Substitutions in a nanobody against a Chloroflexota helix-turn-helix regulator

The target is a helix-turn-helix transcriptional regulator from a Chloroflexota bacterium, or possibly one domain of it. The binder is a 116-residue nanobody, numbered sequentially along its chain rather than by an antibody scheme.

Target sequence: MAGMSGRRRPLTARLEPHAVWERLNRLNMTQNELARLAGISSGYLSQLMTDRRRPGPETRRRLLEVLAAGFDDLFVLEAACEP

Starting nanobody: QVQLQESGGGLVQAGGSLRLSCAASGNISSIYTMGWYRQAPGKEREFVAGINDFGAAYADSVKGRFTISRDNAKNTVYLQMNSLKPEDTAVYYCAAPSASRIGAYWGQGTQVTVSS

The site spans target residues R26 to G39 and R61 to A68, mostly helical, with hydrophobic side chains such as L27 and L37 among charged ones. The nanobody's CDR1 lies against target L37 and E65, its CDR2 against R36, L37, A38 and R62, and its CDR3 against L27. Framework residues meet target L27, N28, M29 and E33.

All structures here are predicted, and every effect on binding is a computational judgment of the modelled interface, not a measurement. Substitutions are always in the nanobody, and each design is built on and compared with the best design so far.

Design 1. F54Y/R101V changes F54 in CDR2, which packs against target A38 and R62, and R101 in CDR3, which has no consistent target contact. Computed binding goes up sharply, and both substitutions are carried forward. Y54 still lies against R62 and now also packs against E65 and hydrogen-bonds to it, while V101 makes no regular contact. The added hydroxyl is a plausible contributor, but this pair cannot apportion the gain.

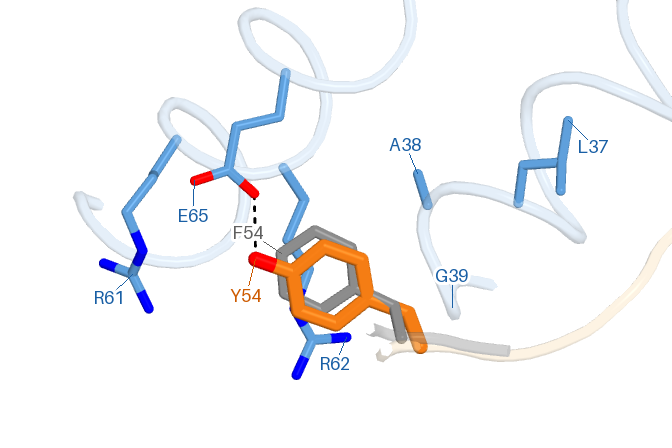
F54Y near target A38, R61, R62 and E65, with the old side chain in gray, the new one in orange and target residues in blue. Here and below, any dashes link polar atoms that lie close in one sampled model; the text goes by what most predictions agree on, which may be fewer bonds.

Design 2. Y54I replaces the tyrosine that touches target R62 and hydrogen-bonds to E65. The substitution is predicted to impair binding. I54 keeps only the R62 contact, and the nanobody's N52 stops packing against target L37. Isoleucine probably lacks the reach and the polar tip needed to engage E65.

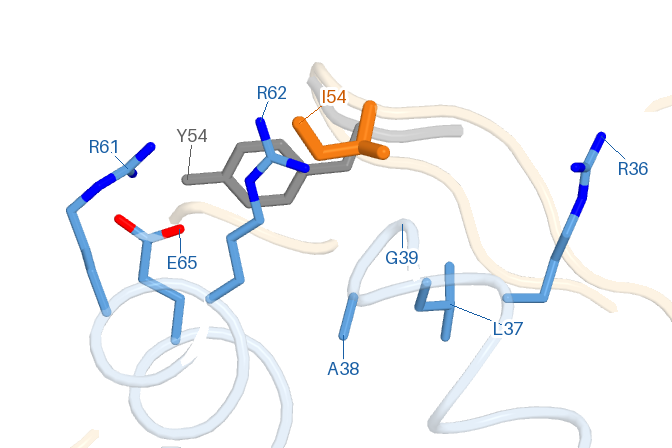
Y54I with target R61, R62 and E65.

Design 3. N52W/I102V alters N52 in CDR2, which packs against target L37 and hydrogen-bonds to its backbone, and I102 in CDR3, which rests on target R26. This is a far poorer predicted binder, with no reliable placement on the target. Tryptophan may be too bulky so close to the target backbone, though the shorter side chain at 102 could also matter.

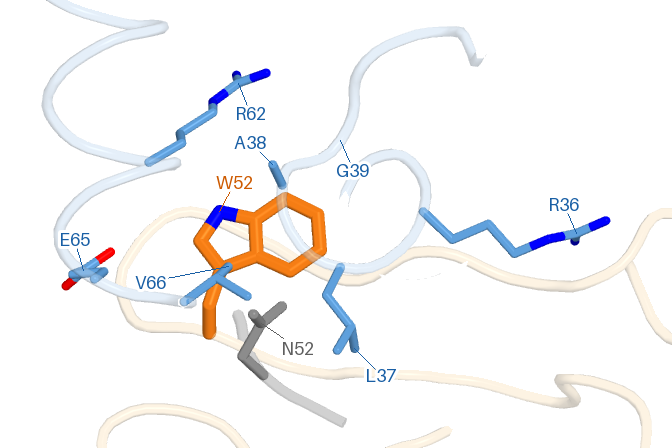
N52W beside target L37, A38 and V66.

Design 4. G55S/P97A changes G55 in CDR2, which only grazes target L37, and P97 in CDR3, which packs against target L27. Computed binding drops steeply, and the model cannot settle on a bound arrangement. Glycine permits unusual backbone angles and proline restricts them, so either substitution could reshape its loop.

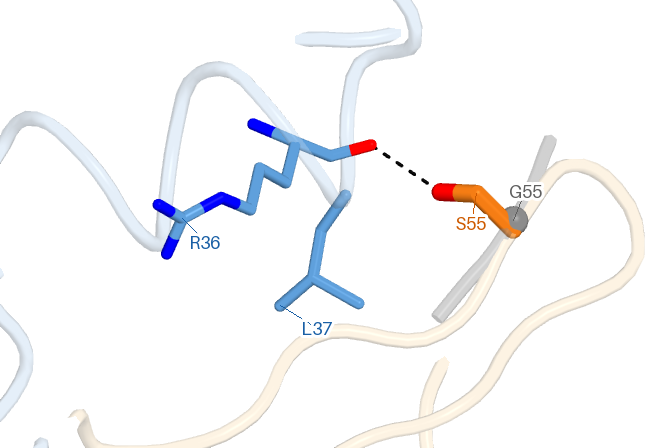
G55S next to target R36 and L37.

Design 5. A56T enlarges a CDR2 alanine that lightly brushes target R36 and L37. It is predicted to improve binding and joins the best design so far. T56 forms a backbone hydrogen bond with R36. The branched threonine may help by holding the loop in a shape that allows this bond.

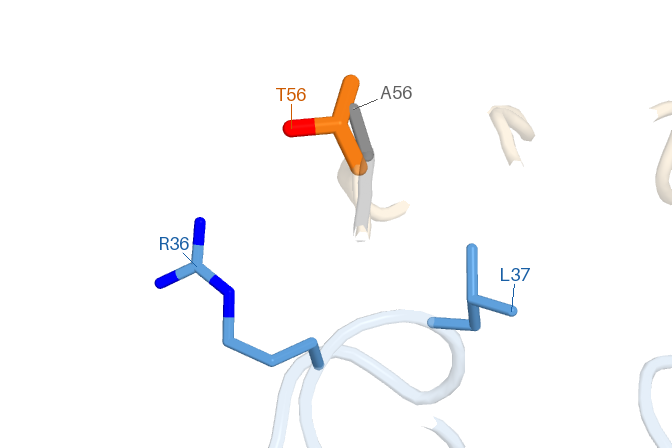
A56T alongside target R36 and L37.

Design 6. Y32K puts lysine in place of a CDR1 tyrosine that packs against target E65. Computed binding goes down. K32 still lies against E65, but no salt bridge appears despite the opposite charges. With the same partner before and after, the contacts do not explain the loss.

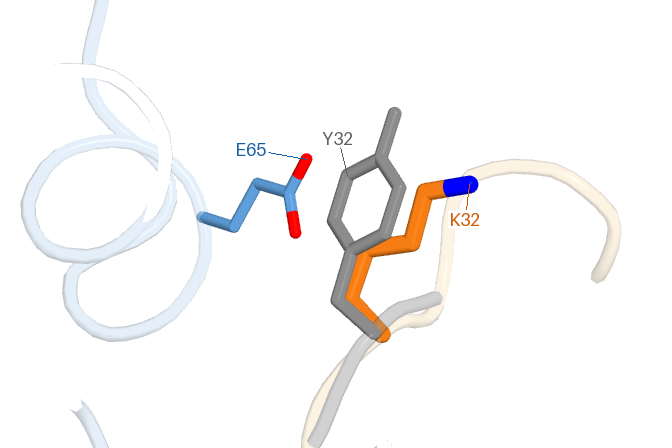
Y32K and target E65.

Design 7. Y32R/N52E introduces charges at Y32, which lies against target E65, and at N52, which hydrogen-bonds to the backbone of target L37. Predicted binding is much weaker, and the complex is too uncertain to show contacts. Glutamate is longer than asparagine and cannot donate a side-chain hydrogen bond, which may suit position 52 badly, but the arginine could share the blame.

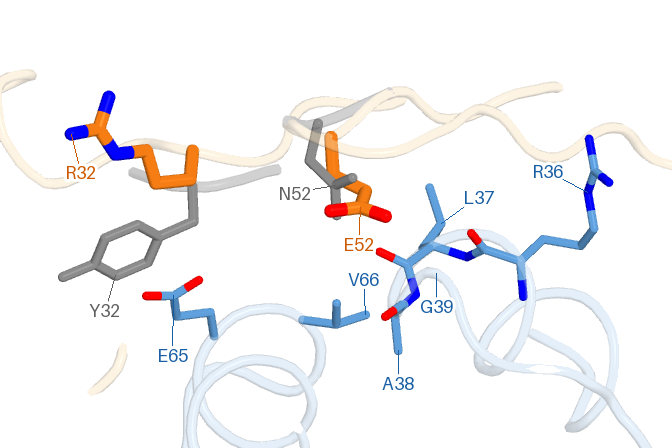
N52E and Y32R laid onto the earlier design's pose, with target L37, E65 and V66.

Design 8. Y32K/A104P again replaces the tyrosine on target E65, together with a CDR3 alanine that just reaches target L27. The result is a poorer predicted binder. K32 and the nanobody's Y54 both pack against E65, and P104 gains a contact with L27 while the nanobody's P97 loses its own. One proline seems merely to take over from the other, and the pair does not offset the loss seen with Y32K alone.

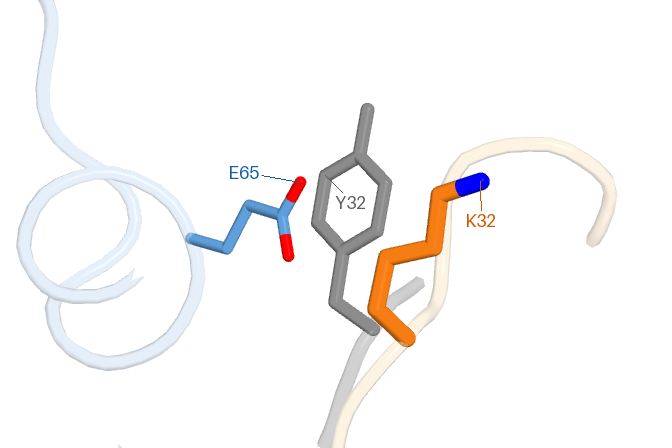
The Y32K substitution of this pair, facing target E65.

Design 9. N52Y/G103S changes the asparagine bonded to the backbone of target L37 and a CDR3 glycine in glancing contact with target L27. The pair is predicted to impair binding severely, and no dependable complex emerges. A second large ring at 52 fits the idea of limited room there, although losing the glycine is an alternative explanation.

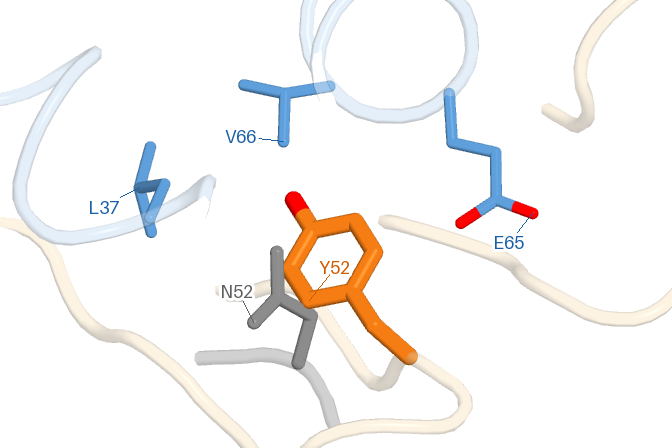
N52Y among target L37, E65 and V66.

Design 10. N52R changes only the asparagine that packs against target L37 and bonds to its backbone. Computed binding falls a long way, and the nanobody's position on the target becomes uncertain. This time the effect belongs to position 52 alone. Arginine can donate hydrogen bonds, but it is probably too long for the space, and its charge may be unwelcome beside a leucine.

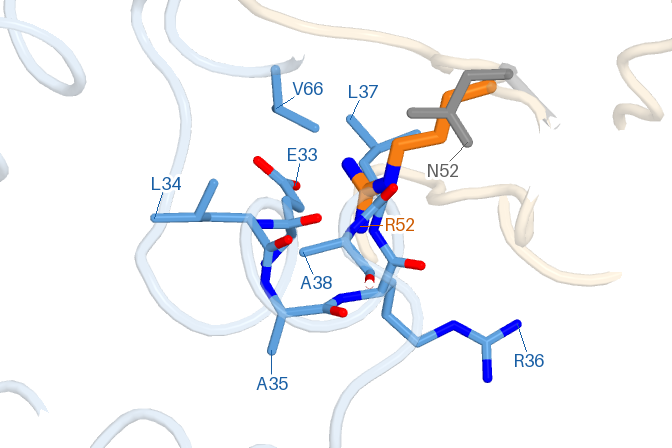
N52R laid onto the earlier design's pose, near target R36, L37, A38 and V66.

Design 11. Y54N/G103L replaces Y54, which in the best design so far packs against target R62 and hydrogen-bonds to both R61 and E65, and G103, which skims target L27. The design is a much poorer predicted binder, without a trustworthy docked structure. Asparagine may be too short to stand in for the ring, or leucine may crowd CDR3.

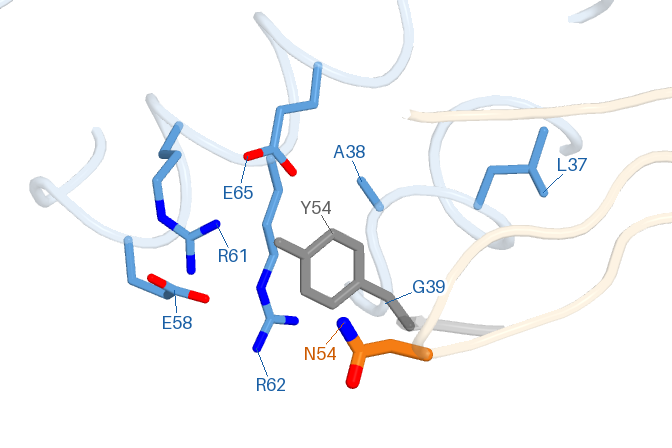
Y54N laid onto the earlier design's pose, with target R61, R62 and E65.

Design 12. Y54H/T56Q changes the tyrosine engaging target R61, R62 and E65 and the threonine that makes a backbone hydrogen bond with target R36. Computed binding is essentially unchanged, and the pair is not kept. H54 retains the R62 packing and the E65 bond, but not the R61 bond. Q56 only brushes R36 and L37, and the nanobody's K63 sits near the like-charged R36. Histidine, another polar ring, may preserve enough of tyrosine's role, but the contacts leave unclear why these losses cost so little.

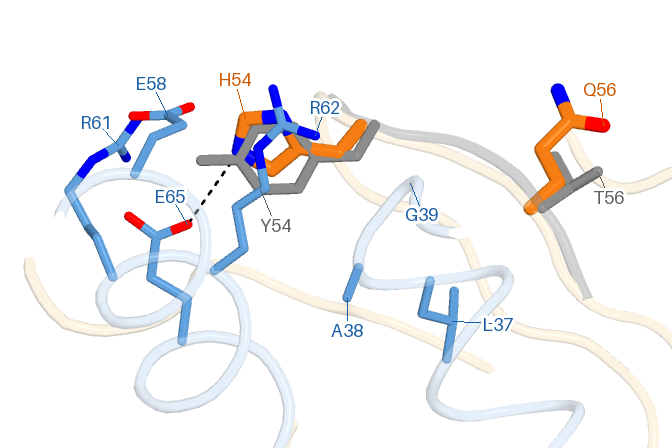
Y54H and T56Q, with target L37, R61, R62 and E65.

Design 13. Y32N/A99T replaces the tyrosine lying on target E65 and a CDR3 alanine that scarcely meets target A68. Computed binding goes down heavily. N32 hydrogen-bonds to E65, T99 packs against A68, and the nanobody's Y54 gains packing on E65. However, Y54 loses its bond to target R61, and the nanobody's P97 leaves target L27. The new contacts may come at the price of a shifted fit, which cannot be pinned on either substitution.

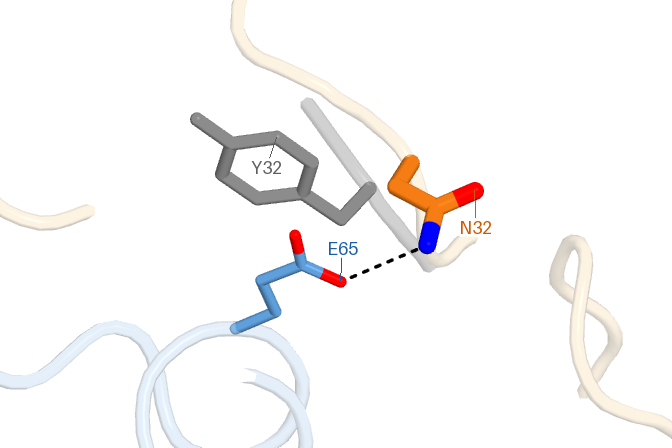
Y32N beside target E65.

Design 14. T33V swaps a hydroxyl for a methyl group on a CDR1 residue that packs against target L37. The change is predicted to impair binding greatly. V33 packs against target V66 instead. Since the two side chains are nearly the same shape, the hydroxyl probably matters, even though T33 shows no hydrogen bond to the target in the best design so far.

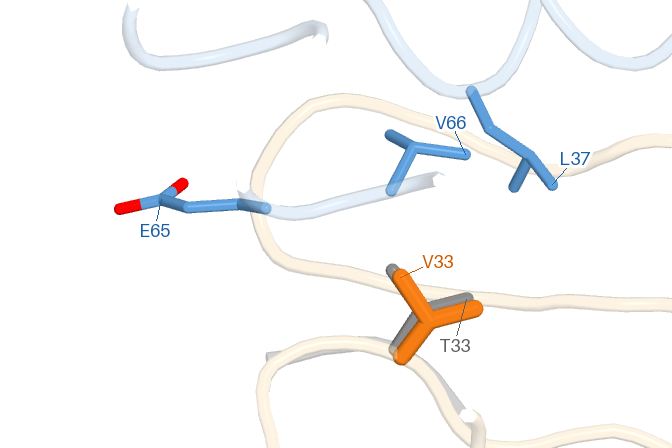
T33V with target L37, E65 and V66.

Design 15. S98P places proline at a CDR3 serine in slight contact with target A68. Predicted binding declines sharply, and the model finds no convincing way to seat the nanobody. So small a contact hardly explains this. More likely, a second proline directly after the nanobody's P97 forces the loop into an unsuitable shape.

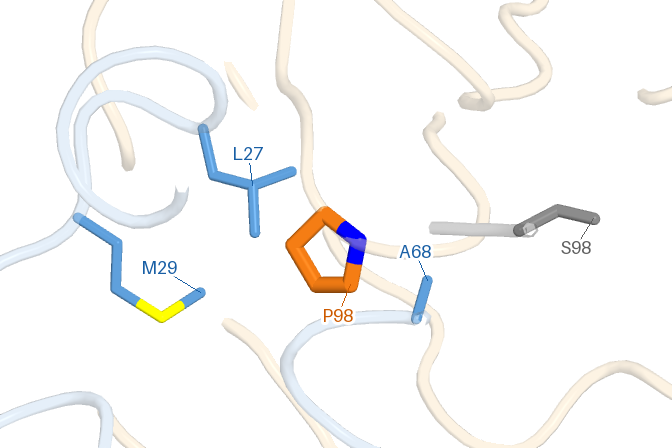
S98P laid onto the earlier design's pose, with target L27, M29 and A68.

Design 16. Y54F removes the hydroxyl from the tyrosine that packs against target R62 and hydrogen-bonds to R61 and E65. Computed binding goes down. F54 keeps the packing but neither bond. The nanobody's T56 also loses its backbone bond with target R36, and its K63 lies close to that positive side chain. This single change isolates the value of the hydroxyl, which probably helps position CDR2, and suggests that F54Y contributes to the gain in design 1.

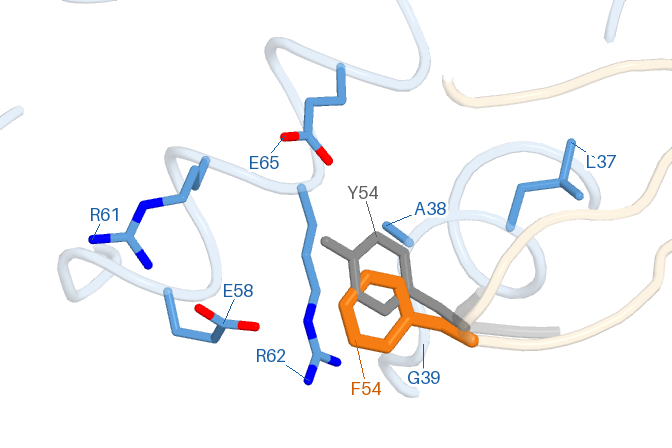
Y54F near target R61, R62 and E65.

Design 17. N52T exchanges the asparagine that packs against target L37 and hydrogen-bonds to its backbone. The design is a better predicted binder and becomes the best design so far. T52 keeps both interactions, and the nanobody's T33 gains a hydrogen bond to the backbone of target V66. Unlike the larger residues tried at 52, threonine is compact, and it may let CDR1 settle into place. The new bond also offers a possible reason why valine does poorly at 33.

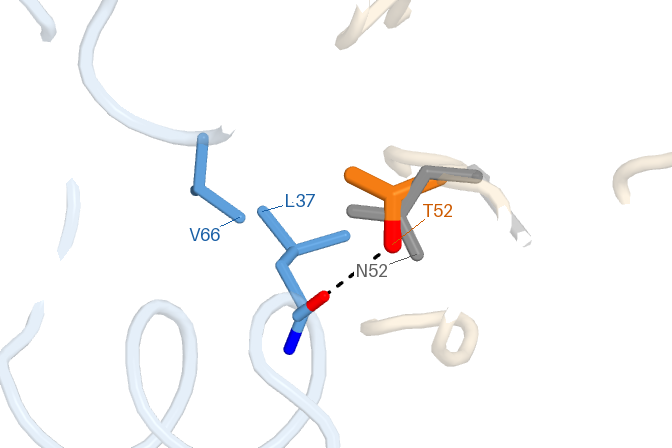
N52T with target L37 and V66.

Design 18. Y32K replaces the tyrosine against target E65, now with T52 present. Computed binding stays about level, and the substitution is not carried forward. K32 packs against E65, while the nanobody's Y54 loses its bond to target R61. The contacts do not show why the penalty seen in design 6 is absent, but the effect of this substitution appears to depend on the surrounding sequence.

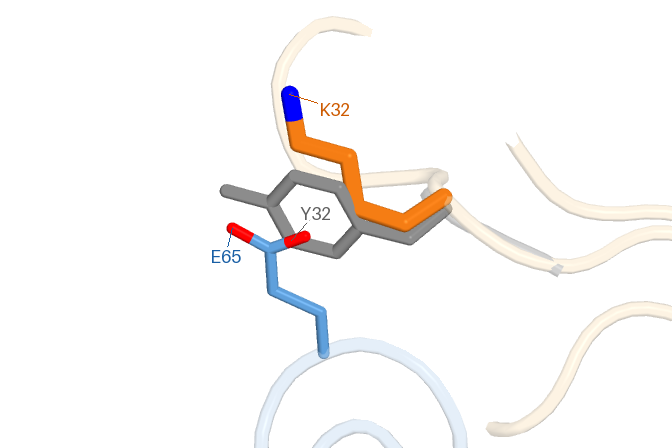
Y32K against target E65.

The best design overall is design 17, which carries N52T/F54Y/A56T/R101V. It is a far better predicted binder than the starting nanobody, and its interface is modelled with confidence.

Final nanobody: QVQLQESGGGLVQAGGSLRLSCAASGNISSIYTMGWYRQAPGKEREFVAGITDYGTAYADSVKGRFTISRDNAKNTVYLQMNSLKPEDTAVYYCAAPSASVIGAYWGQGTQVTVSS

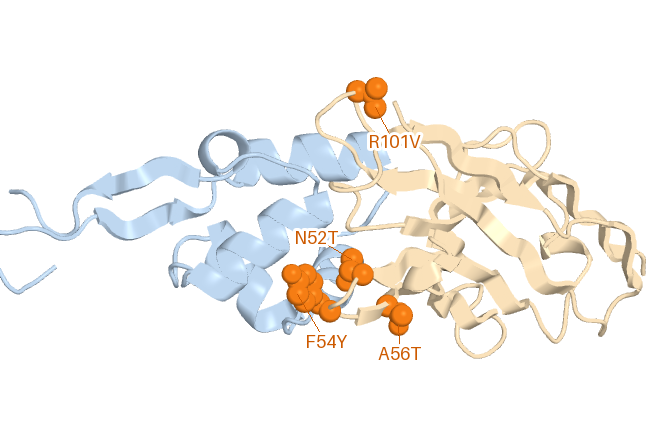
The whole final complex, with the target in pale blue, the nanobody in pale orange and the side chains that differ from the start as orange spheres.

For this target, the predictions favor small polar side chains that reach its backbone. Threonine at nanobody position 52 packs against target L37 and bonds to its backbone, and threonine at 33 bonds to the backbone of target V66. Position 54 is best served by a ring with a polar group: tyrosine packs against target A38 and R62 and hydrogen-bonds to R61 and E65, and histidine may be a workable substitute. Threonine is favored over alanine at 56, beside target R36. No replacement improves on tyrosine at 32, against target E65, and V101 is kept with no demonstrated benefit of its own.

The rest of the modelled interface comes from unchanged nanobody residues. Y37 and P97 meet target L27, R45 makes a backbone bond with target N28, F47 covers target M29 and E33, A57 lies on target E33 and L37, and I102 rests on target R26.

The predictions argue against large or charged side chains at nanobody position 52, valine at 33, purely hydrophobic residues at 54 and proline at 98. They also suggest caution with the nanobody's G55, P97 and G103, since every design that changes them is a far poorer predicted binder, although none of these positions is tested alone.